# Fitting a minibinder to the helical face of a DUF86 protein

How does a small protein cover a greasy surface that is ringed with charges? On this DUF86 domain-containing protein from Sphingobacteriaceae, the site is a helical face where methionine, isoleucine and alanine sit among lysines and glutamates. A binder must suit both kinds of chemistry at once.

Target sequence: MSDDIENLPVYQKAKEILILAKHICESLKEDGQKEHIEHQILSNAMIISAKIAGAVGCDLYSLKMENLVKIKFAVREMFEGILFARLIKINPNDYVQLMRTAIEEFRLEYVKWIRTFSQADDLKDDWAIRYVIDKTDDFDVKMVSNDDRIPNPDDPDSRWFDWDDEDL

Starting minibinder, 87 residues: MIRAYLKVFADILDILLEDDDDDSGDGDDETLRRDLDILVEVFLDSLKENLSRIVRHHFDDERIIRRVDKYYRLFKKRVREALDERL

Co-folded model of the target and the binder:
Amino acid sequence: MSDDIENLPVYQKAKEILILAKHICESLKEDGQKEHIEHQILSNAMIISAKIAGAVGCDLYSLKMENLVKIKFAVREMFEGILFARLIKINPNDYVQLMRTAIEEFRLEYVKWIRTFSQADDLKDDWAIRYVIDKTDDFDVKMVSNDDRIPNPDDPDSRWFDWDDEDL
Amino acid sequence: MIRAYLKVFADILDILLEDDDDDSGDGDDETLRRDLDILVEVFLDSLKENLSRIVRHHFDDERIIRRVDKYYRLFKKRVREALDERL
């Protein structure tokens, strides 16, 4: 199989995420936590692409899926760094929304990509973990709209994610 | 596997170096050095993780262990060549 990673749409979206993450890091105001936040954002943005390479380079389904799960964690850790930077007011709010959009575009390609994985040459997990992919069309559509990302303070069901004061 | 890793490494390296060419009053060598250190760390960890899974299936095969070491050295050499070419 000559699937060149260069032509893989999920990889193109991963590169766009890295470019945006780099710009976000460059925009951060000086703060005692700036270097830590930059490291969290940038390292995880790079991990996304590195794990795509790992999945492309591995023929065993369970090993491919291990790389794919690590991608999900890296996206989450990267975005948490961006959210924290906004929380302490060292980045503009526009970057949070831009990254949400970039992540959603990446997620759509990720879902399409994992459906192409062959399970024929797989190895049973010694820890009794099996990777099941839901192949229904439920995941092929954008799951976040602009209305859902901007809570209505008059609607108690649309409130923002509740932050615990201990998380601050 | 190695070809994909090298391609991604080169692409990320190009992204990190792209801003040095022109209008940057912030051609901050300290920032670029930090970003390159992160890149190398991420890719060393990722490559070793995948190779460790492969070696687990072939634990008694010293040929695979020697290949891992060879590919690691090749990866480092190409990192140095890319940096020298851009710097």

Every structure and binding outcome here is a computational prediction, with no experimental measurement behind it. Each candidate makes substitutions in the current lead, initially the starting minibinder, and is compared with that lead.

## 1. Leu39Tyr/Phe43Val/Glu49Asp

On the binder's second helix, Leu39 rests on target Met46, Phe43 covers target Ala50, and Glu49 forms salt bridges with target Lys51 and Lys70. The predicted verdict is weaker binding.

Tyr39 keeps Met46, Val43 trades Ala50 for Met46, and Asp49 has no steady partner. Aspartate may be too short to reach the lysines, though any of these substitutions could contribute.

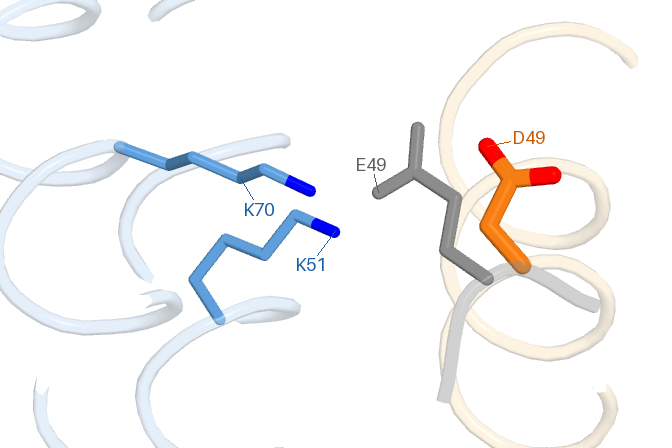
Glu49Asp near target Lys51 and Lys70, with the old side chain gray, the new one orange and target residues blue. Each close-up shows one of several predicted models, with close polar atoms joined by dashes; the text follows the consensus of the predictions, so the two can differ.

## 2. Ser46Arg

Binder Ser46, on the second helix, only grazes target Ala50 and Lys51. Predicted affinity for the arginine variant drops sharply.

No reliable bound arrangement emerges, so there are no new contacts to read. A long, positive side chain plausibly fits badly beside Lys51.

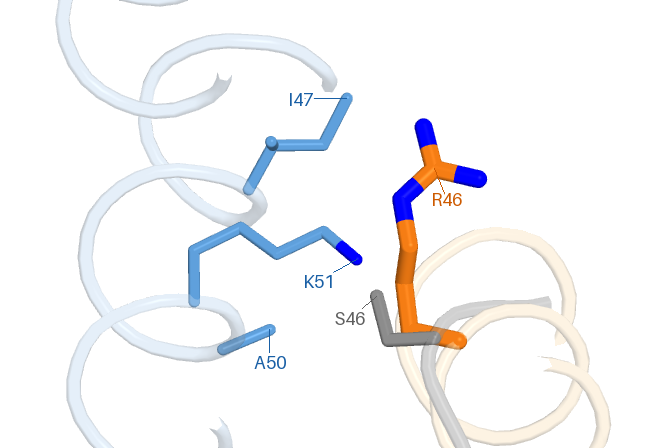
Ser46Arg with target Ile47, Ala50 and Lys51.

## 3. Leu39Ile

Binder Leu39, which lies against target Met46, now changes alone. The substitution hurts modelled binding.

Ile39 still touches Met46, and binder Ile15 gains target Lys15, so the contacts leave the loss unexplained. Isoleucine branches close to the backbone, which may suit this helix less well.

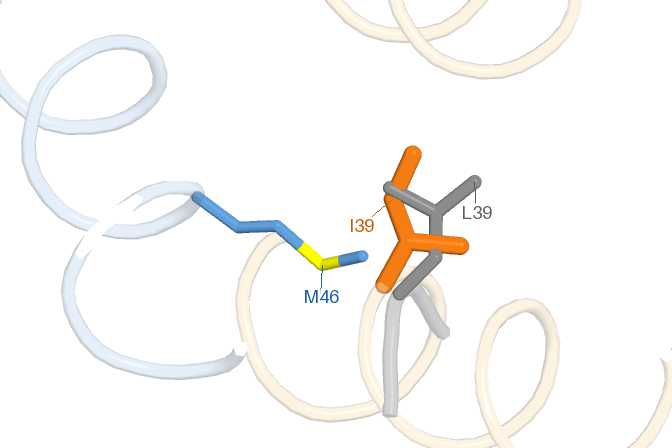
Leu39Ile beside target Met46.

## 4. Ser46Lys

Lysine replaces the binder serine that skims target Ala50 and Lys51. This variant is predicted to be badly impaired.

Lys46 presses against Lys51, bringing like charges together. Elsewhere, binder Asp11 approaches the similarly negative target Glu6, and binder Lys7 loses target Ile5. Crowding and repulsion at position 46 would account for both the lysine and arginine results.

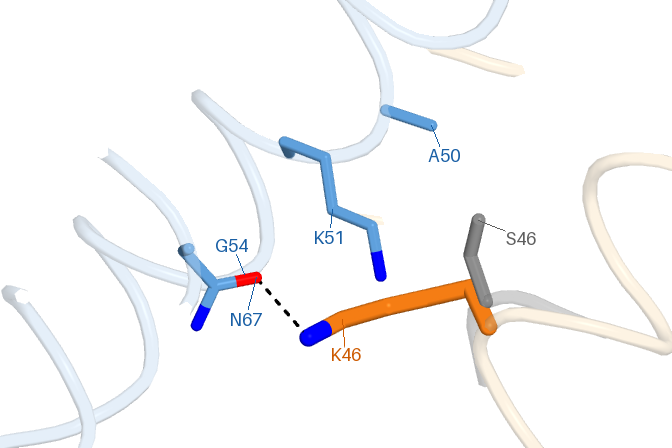
Ser46Lys among target Ala50, Lys51, Gly54 and Asn67.

## 5. Val8Leu/Leu16Tyr/Ile38Tyr

On the first helix, Val8 touches target Tyr11, Ser49 and Ala53, and Leu16 touches target Lys22 and Met46. On the second, Ile38 meets target His39, Ser43 and Met46. With these substitutions, the modelled complex seems more loosely bound.

Leu8 swaps Ala53 for Ala50, Tyr16 keeps its partners, and Tyr38 loses Ser43. Binder Ile12 and Asp35 also lose packing. The combined bulk may disturb the fit.

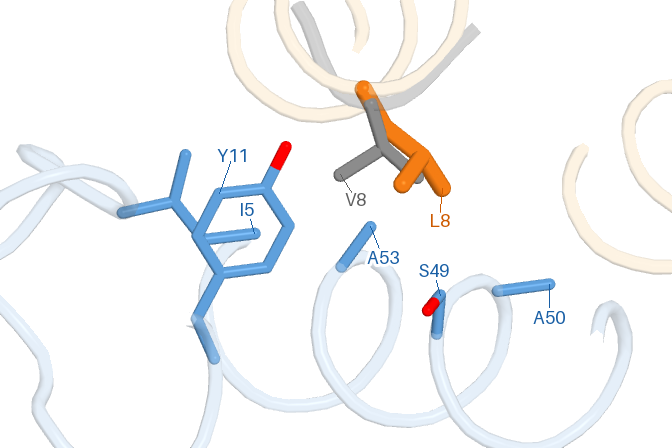
Val8Leu with target Ile5, Tyr11, Ser49, Ala50 and Ala53.

## 6. Lys7Arg

Binder Lys7, early in the first helix, leans on target Ile5 and Glu6. The computed verdict is that binding holds about steady.

Arg7 keeps those contacts and adds a salt bridge to Glu6. Charge pairs at an interface's edge compete with water, which may limit their value. The lead retains lysine.

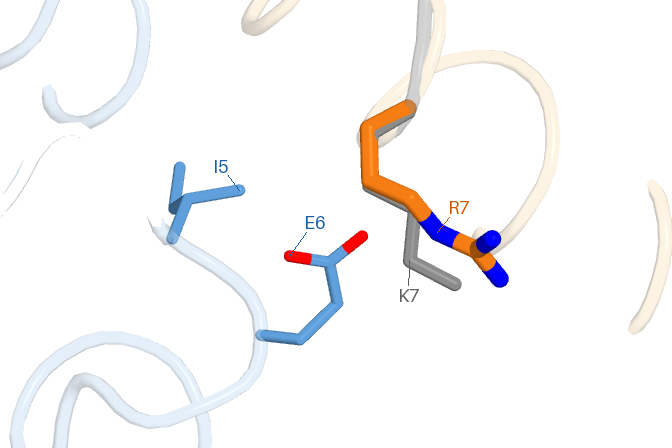
Lys7Arg next to target Ile5 and Glu6.

## 7. Leu16Lys

Binder Leu16 lies across target Lys22 and Met46. Predicted affinity goes down with lysine here.

Lys16 reaches the same residues but brings its charge close to Lys22. Binder Asp20 gains a salt bridge to Lys22, yet also nears the negative target Glu26. An uncharged side chain probably suits this spot better.

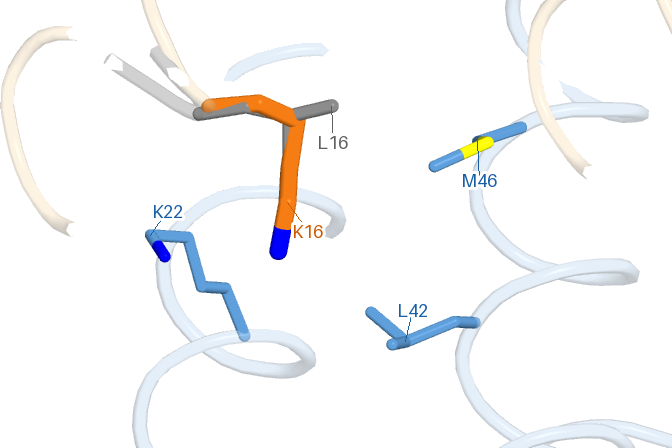
Leu16Lys near target Lys22, Leu42 and Met46.

## 8. Arg53Ser

Binder Arg53, on the second helix, contacts target Leu63 and forms a salt bridge with target Glu66. Changing it to serine helps predicted binding, and this candidate becomes the current lead.

Ser53 hardly reaches either residue. Binder Asp19 gains packing on target Lys22, while binder Ile12 loses target Met46. These contacts do not explain the gain; perhaps confining a long, flexible arginine costs more than its salt bridge returns.

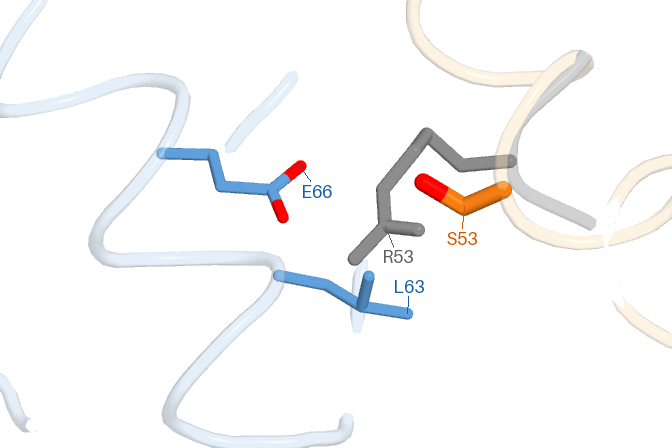
Arg53Ser facing target Leu63 and Glu66.

## 9. Val8Thr

In the current lead, binder Val8 nestles among target Ile5, Tyr11, Ser49 and Ala53. The threonine variant's predicted binding is essentially unchanged, so valine stays.

Thr8 holds Tyr11 and Ser49 but lets go of the others, while binder Ile15 gains target Leu18. Threonine's valine-like shape may make its added polarity tolerable.

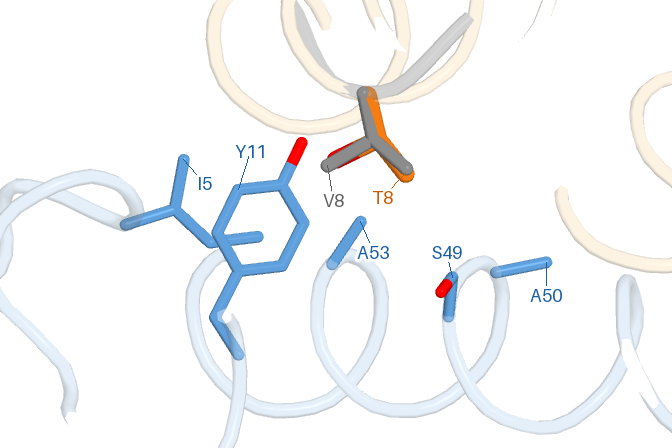
Val8Thr with target Ile5, Tyr11, Ser49, Ala50 and Ala53.

## 10. Asp35Pro/Ile38Ala/Leu39Ala

Along the second helix, Asp35 touches target Leu42, Ile38 touches target His39, Ser43 and Met46, and Leu39 also meets Met46. The modelled complex seems about as tightly bound after these substitutions, and the lead stands.

Pro35 and Ala39 keep their partners, but Ala38 largely withdraws. Binder Ile12 regains Met46 and Ile15 picks up target Leu18, while Leu16 loses its contacts. Repacking may offset the trimmed side chains.

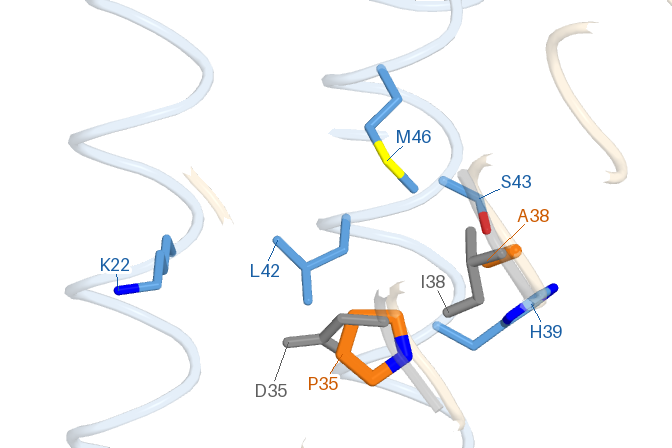
Ile38Ala and Asp35Pro near target Lys22, His39, Leu42, Ser43 and Met46.

## 11. Asp19Met

Binder Asp19, late in the first helix, touches target Lys22 but sits near the like charge of target Glu26. The predicted verdict is improved binding, making this the current lead.

Met19 spreads across target Ile19, Lys22 and His23. Removing repulsion while adding nonpolar contact probably explains the gain, which comes even though binder Leu16 loses its packing and binder Asp11 loses a salt bridge to target Lys15.

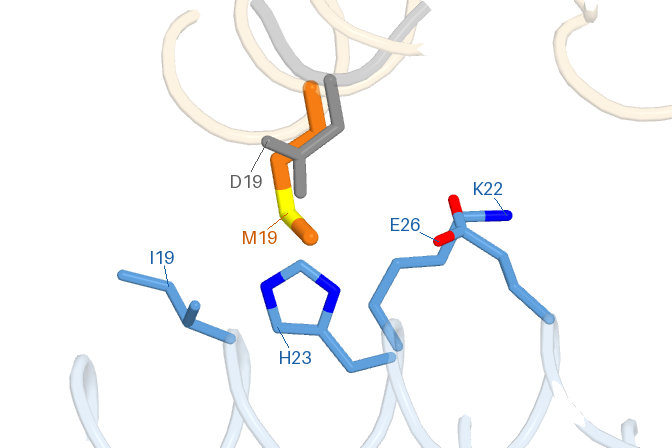
Asp19Met with target Ile19, Lys22, His23 and Glu26.

## 12. Tyr5Arg/Asp11Lys/Asp35Leu

On the first helix, Tyr5 covers target Ala53 and Gly54, and Asp11 hydrogen-bonds to target Tyr11. On the second, Asp35 touches target Leu42 and now forms a salt bridge with target Lys22. Predicted affinity falls steeply.

The binder has no dependable placement. Losing an aromatic cover and adding positive charge near a lysine-rich face are both plausible causes, but they cannot be separated.

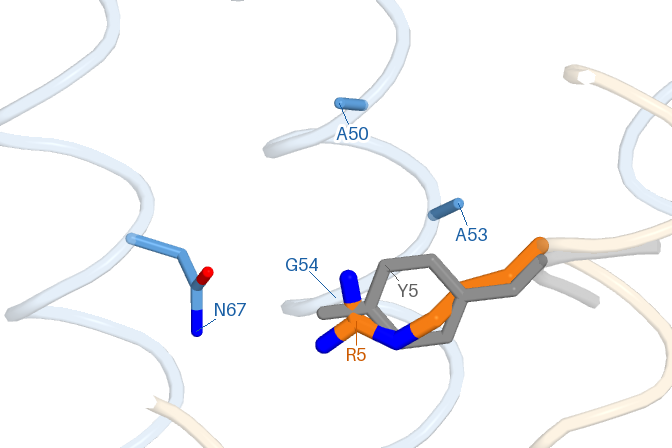
Tyr5Arg near target Ala50, Ala53, Gly54 and Asn67.

## 13. Ile12Leu

Binder Ile12, midway along the first helix, contacts target Leu18. Leucine neither helps nor hurts predicted binding appreciably, and the lead keeps isoleucine.

Leu12 adds target Met46 and Ser49, but binder Ile15 loses Leu18. The packing appears to be redistributed with little net benefit.

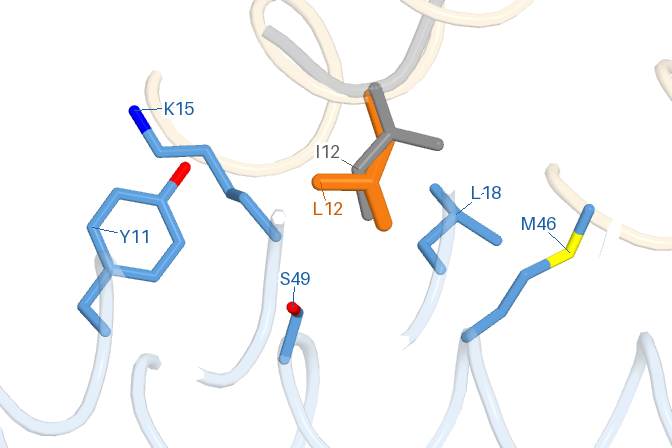
Ile12Leu among target Tyr11, Lys15, Leu18, Met46 and Ser49.

## 14. Lys7Arg/Asp11Phe/Ile12Tyr

Binder Lys7 now has a salt bridge to target Glu6, Asp11 hydrogen-bonds to target Tyr11, and Ile12 meets target Leu18. This variant is computed to be severely impaired.

Arg7 pairs with target Asp3 and Glu6. Phe11 leaves Tyr11 for target Lys15, and Tyr12 contacts target Lys15, Leu18, Met46 and Ser49, hydrogen-bonding to the serine. Meanwhile, binder Val8 and Met19 lose packing. Lys7Arg alone was neutral in an earlier lead, so suspicion falls on the aromatic rings, which may displace the helix.

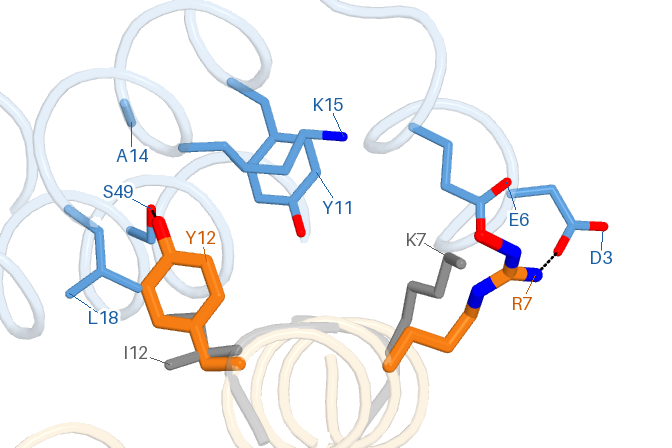
Ile12Tyr and Lys7Arg with target Asp3, Glu6, Tyr11, Lys15, Leu18 and Ser49.

## 15. Ser52Asp/His57Lys/Asp60Gly

Binder Ser52, on the second helix, and Asp60, in the following loop, have no steady target partners. His57 only brushes target Leu123 and Lys124. With these substitutions the modelled complex seems more tightly bound, and it becomes the current lead.

Lys57 lies against target Leu63 and Leu123, while Asp52 and Gly60 stay out of contact. Binder Ile15 loses target Ile19. Lysine's hydrocarbon stem may supply useful packing, but the other substitutions could help indirectly, so the credit is shared.

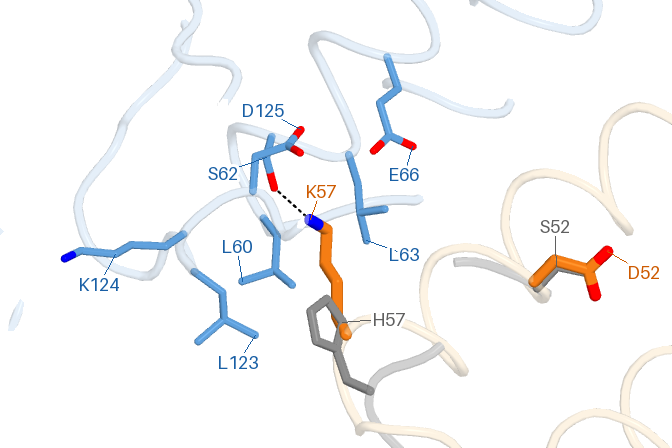
His57Lys and Ser52Asp near target Leu63, Glu66, Leu123 and Lys124.

## 16. Asp35Trp/Val42Leu/Ser46Gly

Binder Asp35 pairs with target Lys22 and touches Leu42, Val42 sits on target Ser43, Met46 and Ile47, and Ser46 skims target Ala50 and Lys51. The predicted verdict is much weaker binding.

Trp35 contacts target Lys22, Cys25, Glu26, Glu38 and Leu42, hydrogen-bonding to Glu38, but forfeits the salt bridge. Binder Leu42 loses Ser43, and Gly46 scarcely meets Lys51. Added bulk or glycine's tendency to destabilize helices could be responsible.

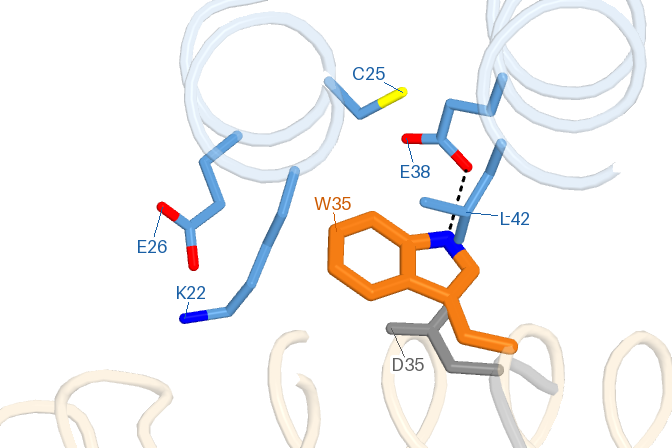
Asp35Trp with target Lys22, Cys25, Glu26, Glu38 and Leu42.

## 17. Ser24Gly

Binder Ser24 sits in the loop between the first two helices, with no lasting target contact. Predicted affinity stays about the same, and serine is retained.

Gly24 is equally detached, which probably explains the indifference.

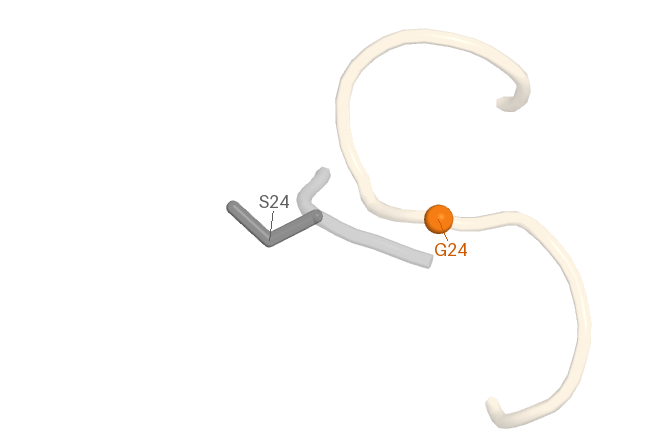
Ser24Gly, with no target residue close enough to draw.

## 18. Ile12Leu

Binder Ile12, still resting on target Leu18, changes to leucine in the newer lead. The substitution makes little difference to computed binding and is not kept.

Leu12 again adds target Met46 and Ser49 as binder Ile15 releases Leu18, suggesting the same even trade.

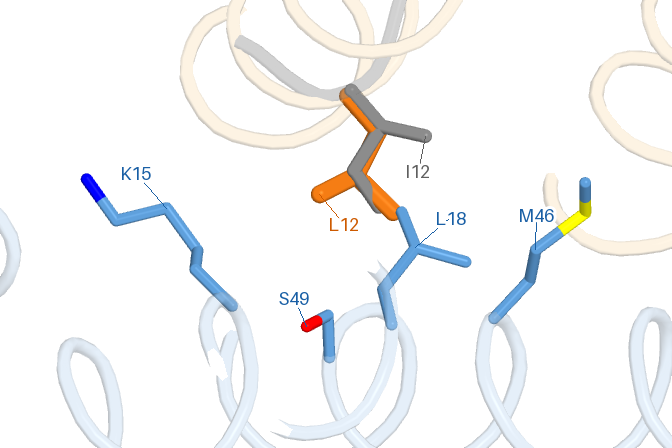
Ile12Leu beside target Lys15, Leu18, Met46 and Ser49.

## The resulting design

The best design overall is candidate 15, carrying Asp19Met/Ser52Asp/Arg53Ser/His57Lys/Asp60Gly. It is predicted to bind far better than the starting minibinder, with a confidently modelled interface in which binder Ser53 now hydrogen-bonds to target Glu66.

Final sequence: MIRAYLKVFADILDILLEMDDDDSGDGDDETLRRDLDILVEVFLDSLKENLDSIVRKHFGDERIIRRVDKYYRLFKKRVREALDERL

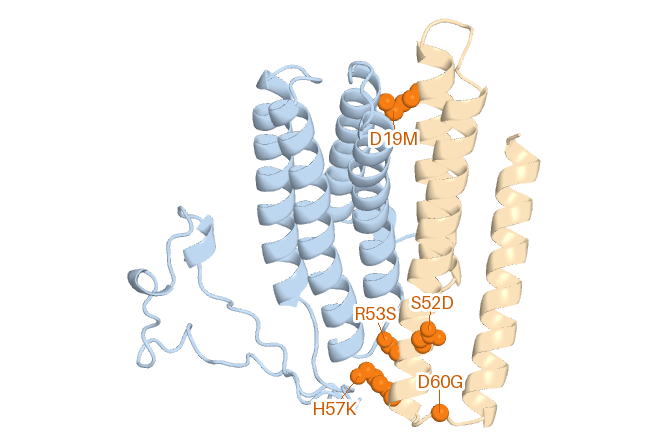
The final complex, with the target pale blue, the binder pale orange and side chains that differ from the start as orange spheres.

## What this target wants

The predictions favor two helices with moderately sized nonpolar side chains at the center. Binder Val8, Ile12 and Ile15 cover the patch around target Tyr11 and Leu18, while Ile38, Leu39 and Val42 gather around target Met46. Binder Tyr5 and Phe43 lay rings over target Ala53 and Ala50. Threonine at 8 and leucine at 12 are tolerated, as are alanines at 38 and 39 alongside Pro35.

Around that center, the clearest predicted gains come from methionine at binder position 19 and serine at 53. Lys57, against the target's leucines, belongs to a favorable combination. The models also support keeping binder Asp11 for target Tyr11, Asp35 for target Lys22, and Glu49 for target Lys51 and Lys70, though none is tested alone.

The predictions disfavor positive charge at binder position 16 and especially at 46, both beside target lysines. They also disfavor isoleucine at 39 and the combinations that introduce large rings at 11, 12, 16, 35, 38 or 39. On this face, extra contacts do not by themselves bring stronger predicted binding.